Shaping a minibinder for a phage connector protein

A tryptophan, with its broad, flat ring system, is the most distinctive residue at our site on the phage gp6-like head-tail connector protein. It sits in a helix, right beside an arginine. Here we follow a ranked series of variants of an 89-residue minibinder against this target.

The target sequence: MRLVTPATEEPVTVVAARRWARVDEGELDENVALCIQAAREKAEHTTGRRFITQTWAIAVKAGQRVVLHDLMPVQSVTLGGEAVDIEEGLPAEVVVPADGELRVTCGYGNAATVPAGIKMWIMQRLGYYLENRQALLHAMGSGQQLEPPRDFVDGLLDPYLIPRC

The starting binder: SIEQIMAELFWRLREEIQKEPNEKIADKRQQLAIEIFKDFKAIMEKGGPELKKDLRELIKKIEDVLPDFSKDDQKILFEVIDELEKLIQ

Here is the predicted structure of the unmutated complex.
């Protein structure tokens, strides 16, 4: 699938992150932004959700059933500019009426409408990433994930997990 | 869940603290708020037979630092205390 309209912001700001993590004055905003991005991407992957409104494209054929994994919460689905009926669920599904490019708009809206539990999780995780930036950069460069120690408390995403059946 | 309620309260507290124009005061308050939330999460992760004792100690810690906060911050911290007291019964 292909990103058509990207999110125009992160769920939390660099200013908020700097205060939360008590980031040194010399720390670059772009390094803080990288840690926010890493934490947000981890939360999106863990939950199967997109947080800020964005649109993705999927090449489809008539009669195909598309399960909207990693595109929840779904806001709208179109094909050739025409609305497609959404079968509600976790995840939602659509039955494609024609060949073409399915456009899926998803997310909670803007940063203000992202659930507080998700934003607090992002804030805690980015704090860990900022303390461990070199390990984070190495993991990202190798396609690995940086995980905190096992005693790191992390139940805030549980209500947002989408079951995989 | 209690974790979601507390996350909402601490997000509101963070937003309220940001209204403080003195950056040094706001940073101190933010640090205290982060410490309280971290302690809450550690207590809930630990659980066990000392849960109620640990929650009472957390409430006392919050009460001890209340004077460092603005009136508007304190209103939110009283809501935090109320939620913690529900867990103790």
């Amino acid at each position: 699938m292909r990103l058509v309209t990207p999110a125009t912001e992160e769920p939390v700001t660099v200013v908020a992150a700097r205060r939360w993590a008590r980031v040194d004055e010399g720390e670059l905003d772009e390094n803080v932004a990288l840690c926010i991005q890493a934490a947000r991407e981890k939360a999106e992957h863990t939950t199967g959700r997109r947080f800020i409104t964005q649109t993705w494209a999927i090449a489809v054929k008539a009669g195909q059933r598309v399960v909207l994994h990693d595109l929840m919460p779904v806001q709208s689905v179109t094909l050739g500019g025409e609305a497609v009926d959404i079968e509600e669920g976790l995840p939602a599904e659509v039955v494609v009426p024609a060949d073409g490019e399915l456009r899926v708009t998803c997310g909670y809206g803007n940063a203000a409408t992202v659930p507080a539990g998700i934003k607090m999780w992002i804030m805690q995780r980015l704090g860990y990433y900022l303390e461990n930036r070199q390990a984070l950069l190495h993991a990202m460069g190798s396609g690995q994930q940086l995980e905190p120690p096992r005693d790191f408390v992390d139940g805030l995403l549980d209500p947002y997990l989408i079951p995989r059946c | 869940s209690i974790e979601q309620i507390m996350a909402e309260l601490f997000w509101r507290l963070r937003e309220e603290i940001q209204k403080e124009p003195n950056e040094k005061i706001a940073d101190k308050r933010q640090q205290l708020a982060i410490e309280i939330f971290k302690d809450f999460k550690a207590i809930m992760e630990k659980g066990g037979p000392e849960l109620k004792k640990d929650l009472r100690e957390l409430i006392k810690k919050i009460e001890d630092v209340l004077p460092d906060f603005s009136k508007d911050d304190q209103k939110i911290l009283f809501e935090v205390i109320d939620e913690l007291e529900k867990l103790i019964q």

Every structure and binding verdict here comes from computation, with no experimental measurement behind it. In each round, a script mutates the current lead, meaning the best design so far. The starting binder has no reliable predicted placement on the target, so its contacts are unknown.

How does F37I, which swaps a ring for a branched side chain in the binder's second helix, stack up against the start? Its predicted binding falls behind. The placement stays uncertain, so a need for the ring is only a guess.

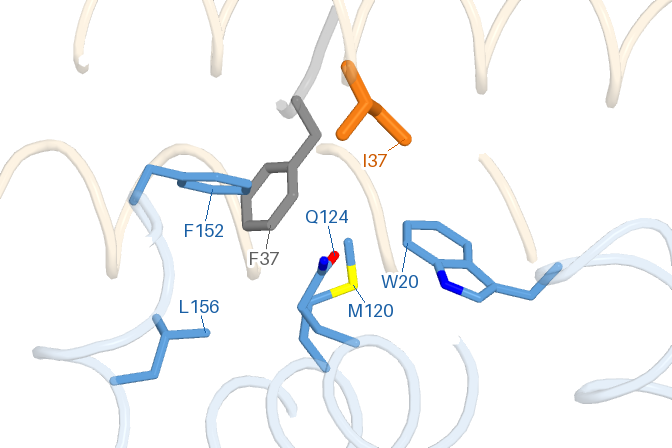
F37I, with the old side chain in gray, the new one in orange, and target residues W20, M120, Q124, F152 and L156 in blue. Throughout, dashed lines are the polar contacts of just the one model drawn; the text follows the consensus of the predictions, so the two can differ.

Are E3Y, Q4R and E8S, which make the binder's first helix more positive, a gain, a loss or a wash? A predicted loss. No dependable contacts point to the mutation responsible.

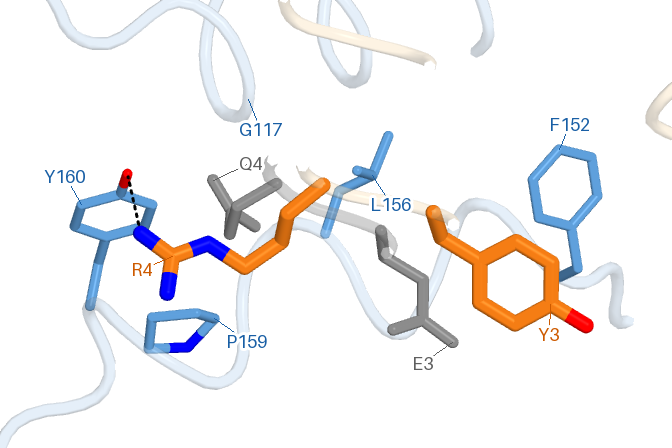
Q4R and E3Y with target residues G117, F152, L156, P159 and Y160.

Would the binder hold on more firmly with E3D and A7L in its first helix and I34T in its second? No, it is expected to hold less firmly. The modeled complex is too uncertain to say why.

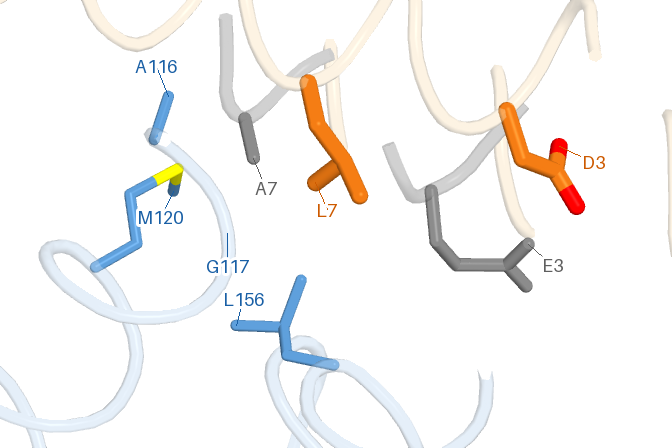
A7L and E3D with target residues A116, G117, M120 and L156.

Which way does binding move when Q4Y, E8F and Q31Y put three rings on the first two helices? Downward, by prediction. These extra aromatics do not settle where the binder sits.

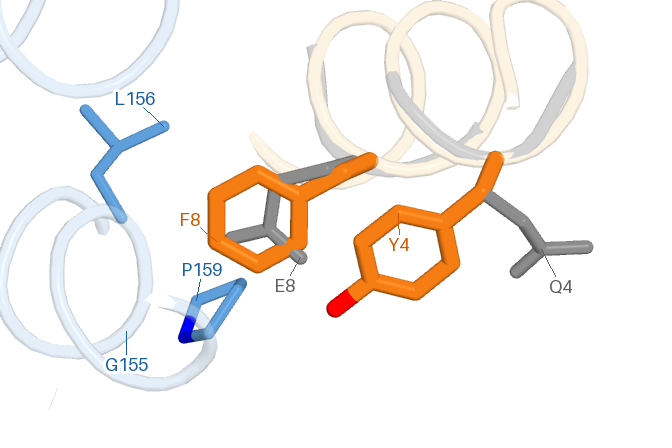
Q4Y and E8F with target residues G155, L156 and P159, the old binder overlaid on the new pose.

Should P67D, a proline-to-aspartate swap in the third helix, be avoided? Not necessarily, since predicted binding is about the same. With no advantage or clear placement, it is left behind.

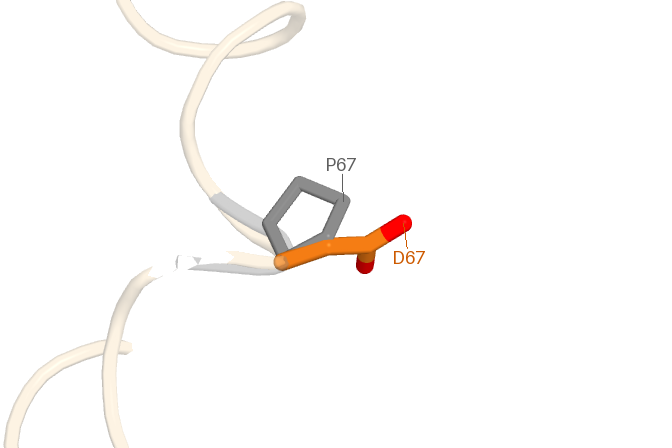
P67D, the old binder overlaid on the new pose, with no target residue near enough to draw.

Do E23W, F37M and K41V, all in the second helix, favor or disfavor binding? They are computed to disfavor it. Both variants lacking the binder's F37 have now slipped, though the other two mutations could be responsible here.

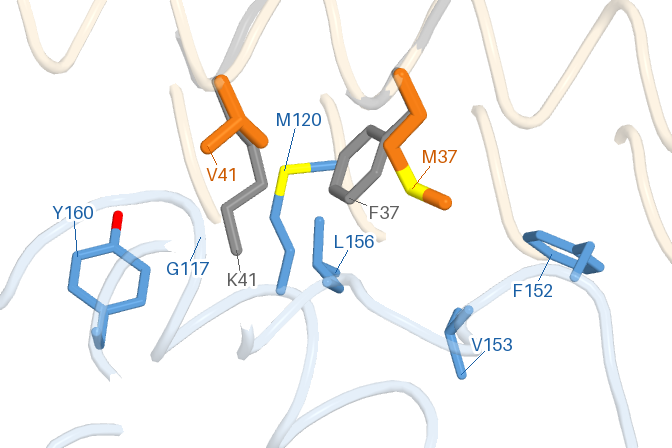
K41V and F37M in overlay, with target residues including M120, F152, V153 and L156.

How does E45I, which trades an acid for a hydrophobic residue in the second helix, compare with the current lead? Roughly level in predicted binding. Its docking remains unresolved, and the start keeps its place.

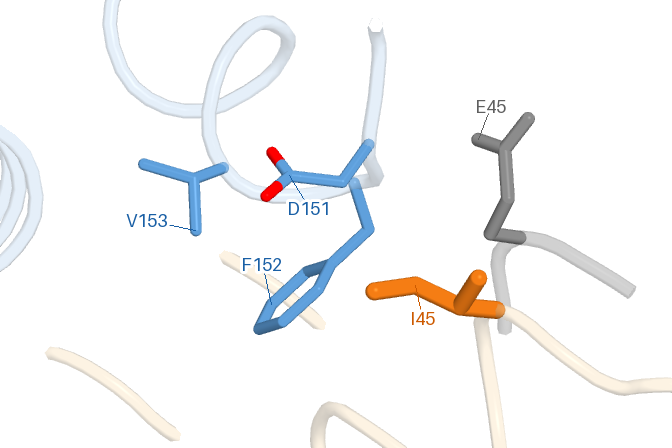
E45I with target residues D151, F152 and V153.

A quick check on W11D, in the binder's first helix: gain, loss or wash? The prediction is a loss. A small acid may be a poor substitute for tryptophan's large nonpolar surface, though there are no trustworthy contacts to confirm that.

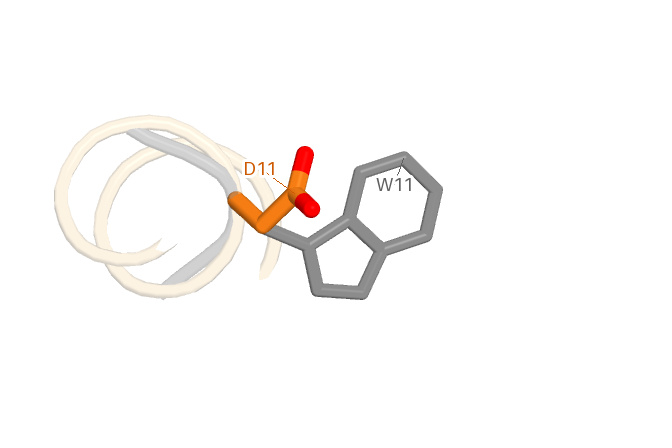
W11D in overlay, with no target residue within drawing range.

Had the second helix carried A26E, D27Y and K28Y, would the grip be firmer? No, the predicted grip is weaker, and the structure is too doubtful to supply a reason.

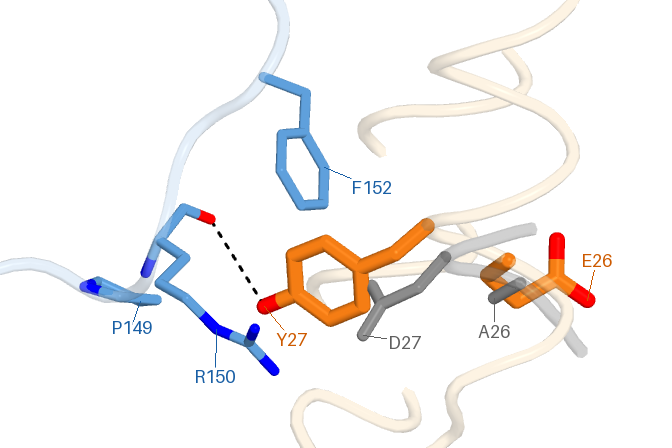
D27Y and A26E in overlay, with target residues P149, R150 and F152.

In which direction do E3P in the first helix and E23Y and I34T in the second push binding? The prediction shows little movement either way. The binder still has no settled position, and none of the three is kept.

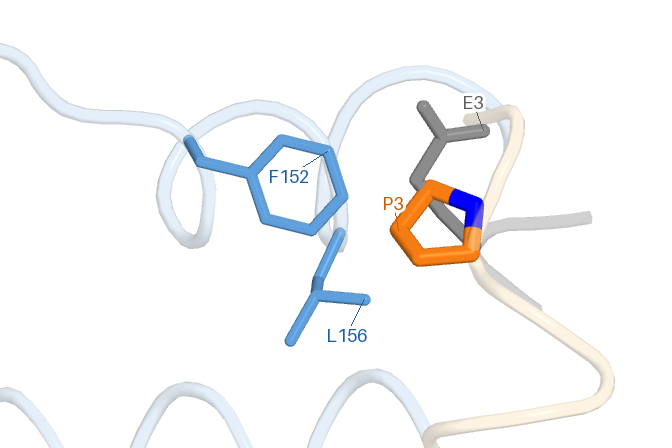
E3P with target residues F152 and L156.

Should we steer clear of A7F in the first helix combined with K41M and A42I in the second? Yes, predicted binding drops. All three add hydrophobic character without producing a credible interface, and the start remains the current lead.

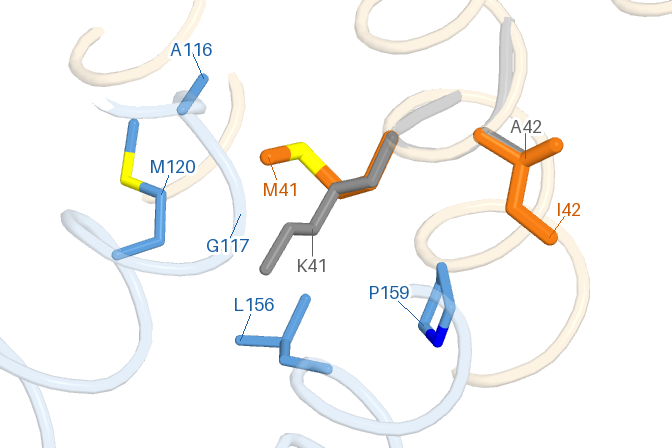
K41M and A42I in overlay, with target residues A116, G117, M120, L156 and P159.

Do I34H and K41L, at two second-helix positions with no known partners, help or hinder binding? They help greatly in the prediction, and this variant becomes the current lead.

The binder now has a well-defined position. Its H34 rests against the target's W20 and hydrogen bonds to that residue's backbone, while its L41 nestles against target residues F152, V153 and L156. Histidine offers both a flat ring and polar nitrogens, and leucine plausibly suits a greasy patch better than a charged lysine does. The mutations arrive together, so neither can claim the gain alone.

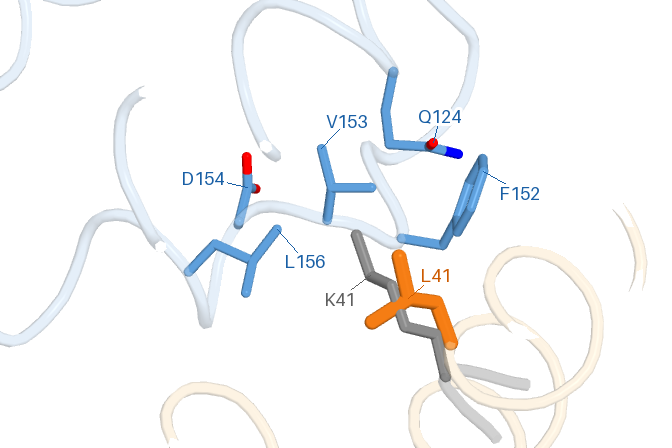
K41L with target residues Q124, F152, V153, D154 and L156.

The binder's R14, in the first helix, lies against the target's W20. How does R14V stack up against the current lead? Far ahead in predicted binding, so it is carried forward.

V14 still touches W20, but the surroundings change. Binder Q18 gains a hydrogen bond to target R19, binder A26 meets the same arginine, and binder Q30 comes into contact with W20 as binder A33 loses it. A compact, neutral valine may let the helices settle closer while removing a positive charge near R19.

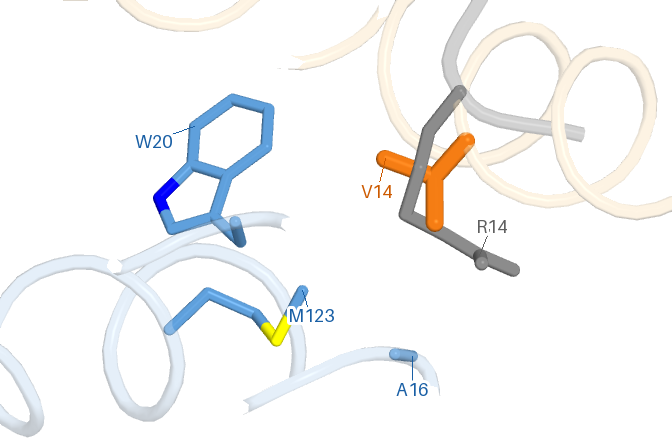
R14V with target residues A16, W20 and M123.

Early in the first helix, the binder's E3 only grazes the target's L156. Is E3L a gain, a loss or a wash? A predicted gain, and it joins the current lead.

L3 lies against target residues F152, G155 and L156. Leucine probably covers this nonpolar surface better than glutamate, enough to outweigh a lost hydrogen bond between binder Q4 and target Y160. Tyrosine, aspartate and proline were tried here only alongside other mutations in a poorly placed binder, so they make weak comparisons.

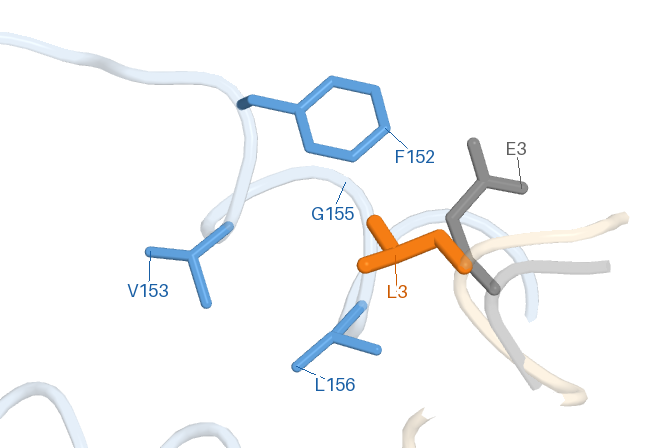
E3L with target residues F152, V153, G155 and L156.

The binder's A7, in the first helix, touches target M120, and its L41, in the second, now contacts target Q124, F152 and V153. Would it hold more firmly with A7S and L41V? No, it is predicted to hold far less firmly, and both mutations are dropped.

S7 still meets M120, and V41 keeps F152 and V153. But the target's Q124 loses both its contact with binder position 41 and its hydrogen bond with binder H34. Valine may be too short, and serine's hydroxyl may sit poorly against methionine. This round cannot separate the two effects.

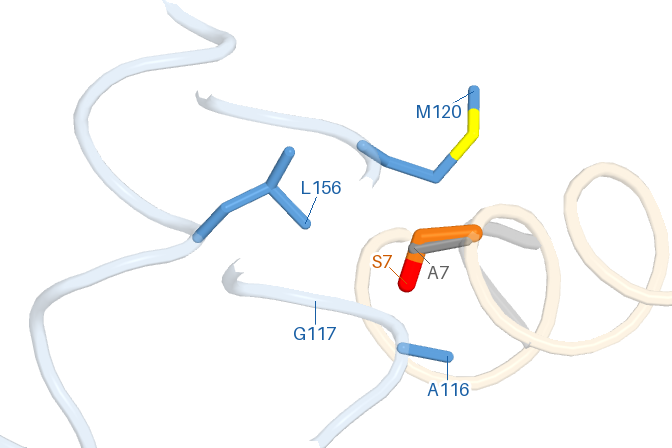
A7S with target residues A116, G117, M120 and L156.

The binder's Q18, in the first helix, touches target A16 and hydrogen bonds to target R19. In its second helix, Q30 leans on target R19 and W20, while D39 has no consistent partner. Which way does binding move with Q18E, Q30M and D39E? Upward, by prediction, and all three are kept.

E18 stays against A16 and forms a salt bridge with R19. M30 covers R19 and W20 with a less polar side chain, and E39 still makes no lasting target contact. Charge pairing and better packing are plausible explanations, but no variant tests them separately.

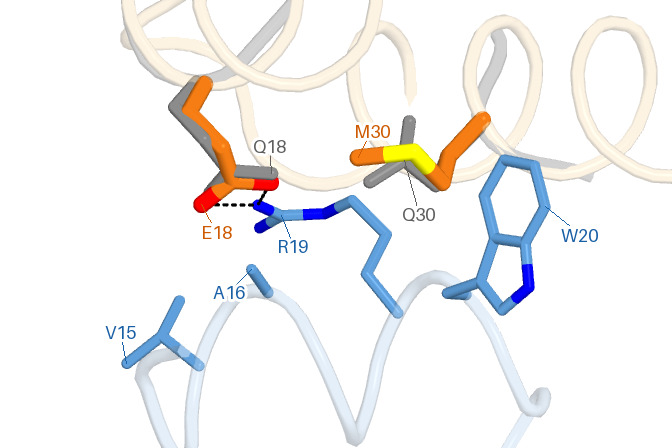
Q18E and Q30M with target residues V15, A16, R19 and W20.

That variant is the best of the series, with predicted binding far above the start and a confidently modeled interface. It carries E3L, R14V, Q18E, Q30M, I34H, D39E and K41L.

Its sequence: SILQIMAELFWRLVEEIEKEPNEKIADKRMQLAHEIFKEFLAIMEKGGPELKKDLRELIKKIEDVLPDFSKDDQKILFEVIDELEKLIQ

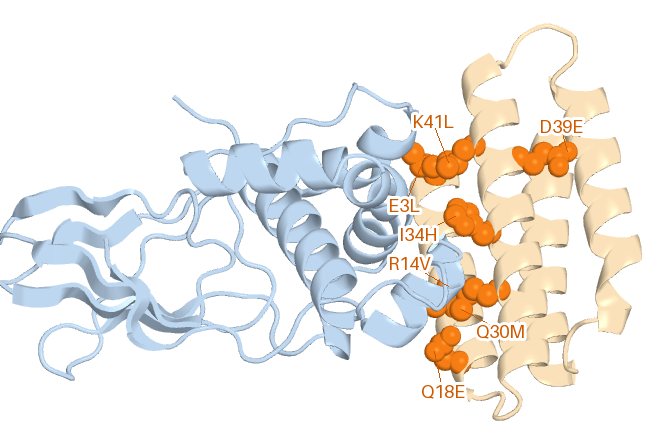
The whole final complex, with the target in pale blue, the binder in pale orange, and side chains that differ from the start as orange spheres.

So what does this target want? Around its W20, the predictions favor close packing from the binder: a compact valine at 14, a methionine at 30, and a histidine at 34 that also hydrogen bonds to target W20 and Q124. Beside the target's R19 they favor acids, with binder E18 and D27 both forming salt bridges.

On the target's nonpolar stretch from F152 to L156, they favor leucines at binder positions 3 and 41. Around the target's M120, the final model places the binder's small A7 and aromatic F10, W11 and F37. W11 also reaches target V12, A116, K119 and M123, and F37 reaches target W20 and Q124, which may explain why each fares worse when replaced on its own.

The predictions argue against giving up those two rings, keeping arginine at 14 or glutamate at 3, and pairing serine at 7 with valine at 41. Extra hydrophobic bulk alone is not enough. They favor side chains whose size and polarity match the patch of target they face.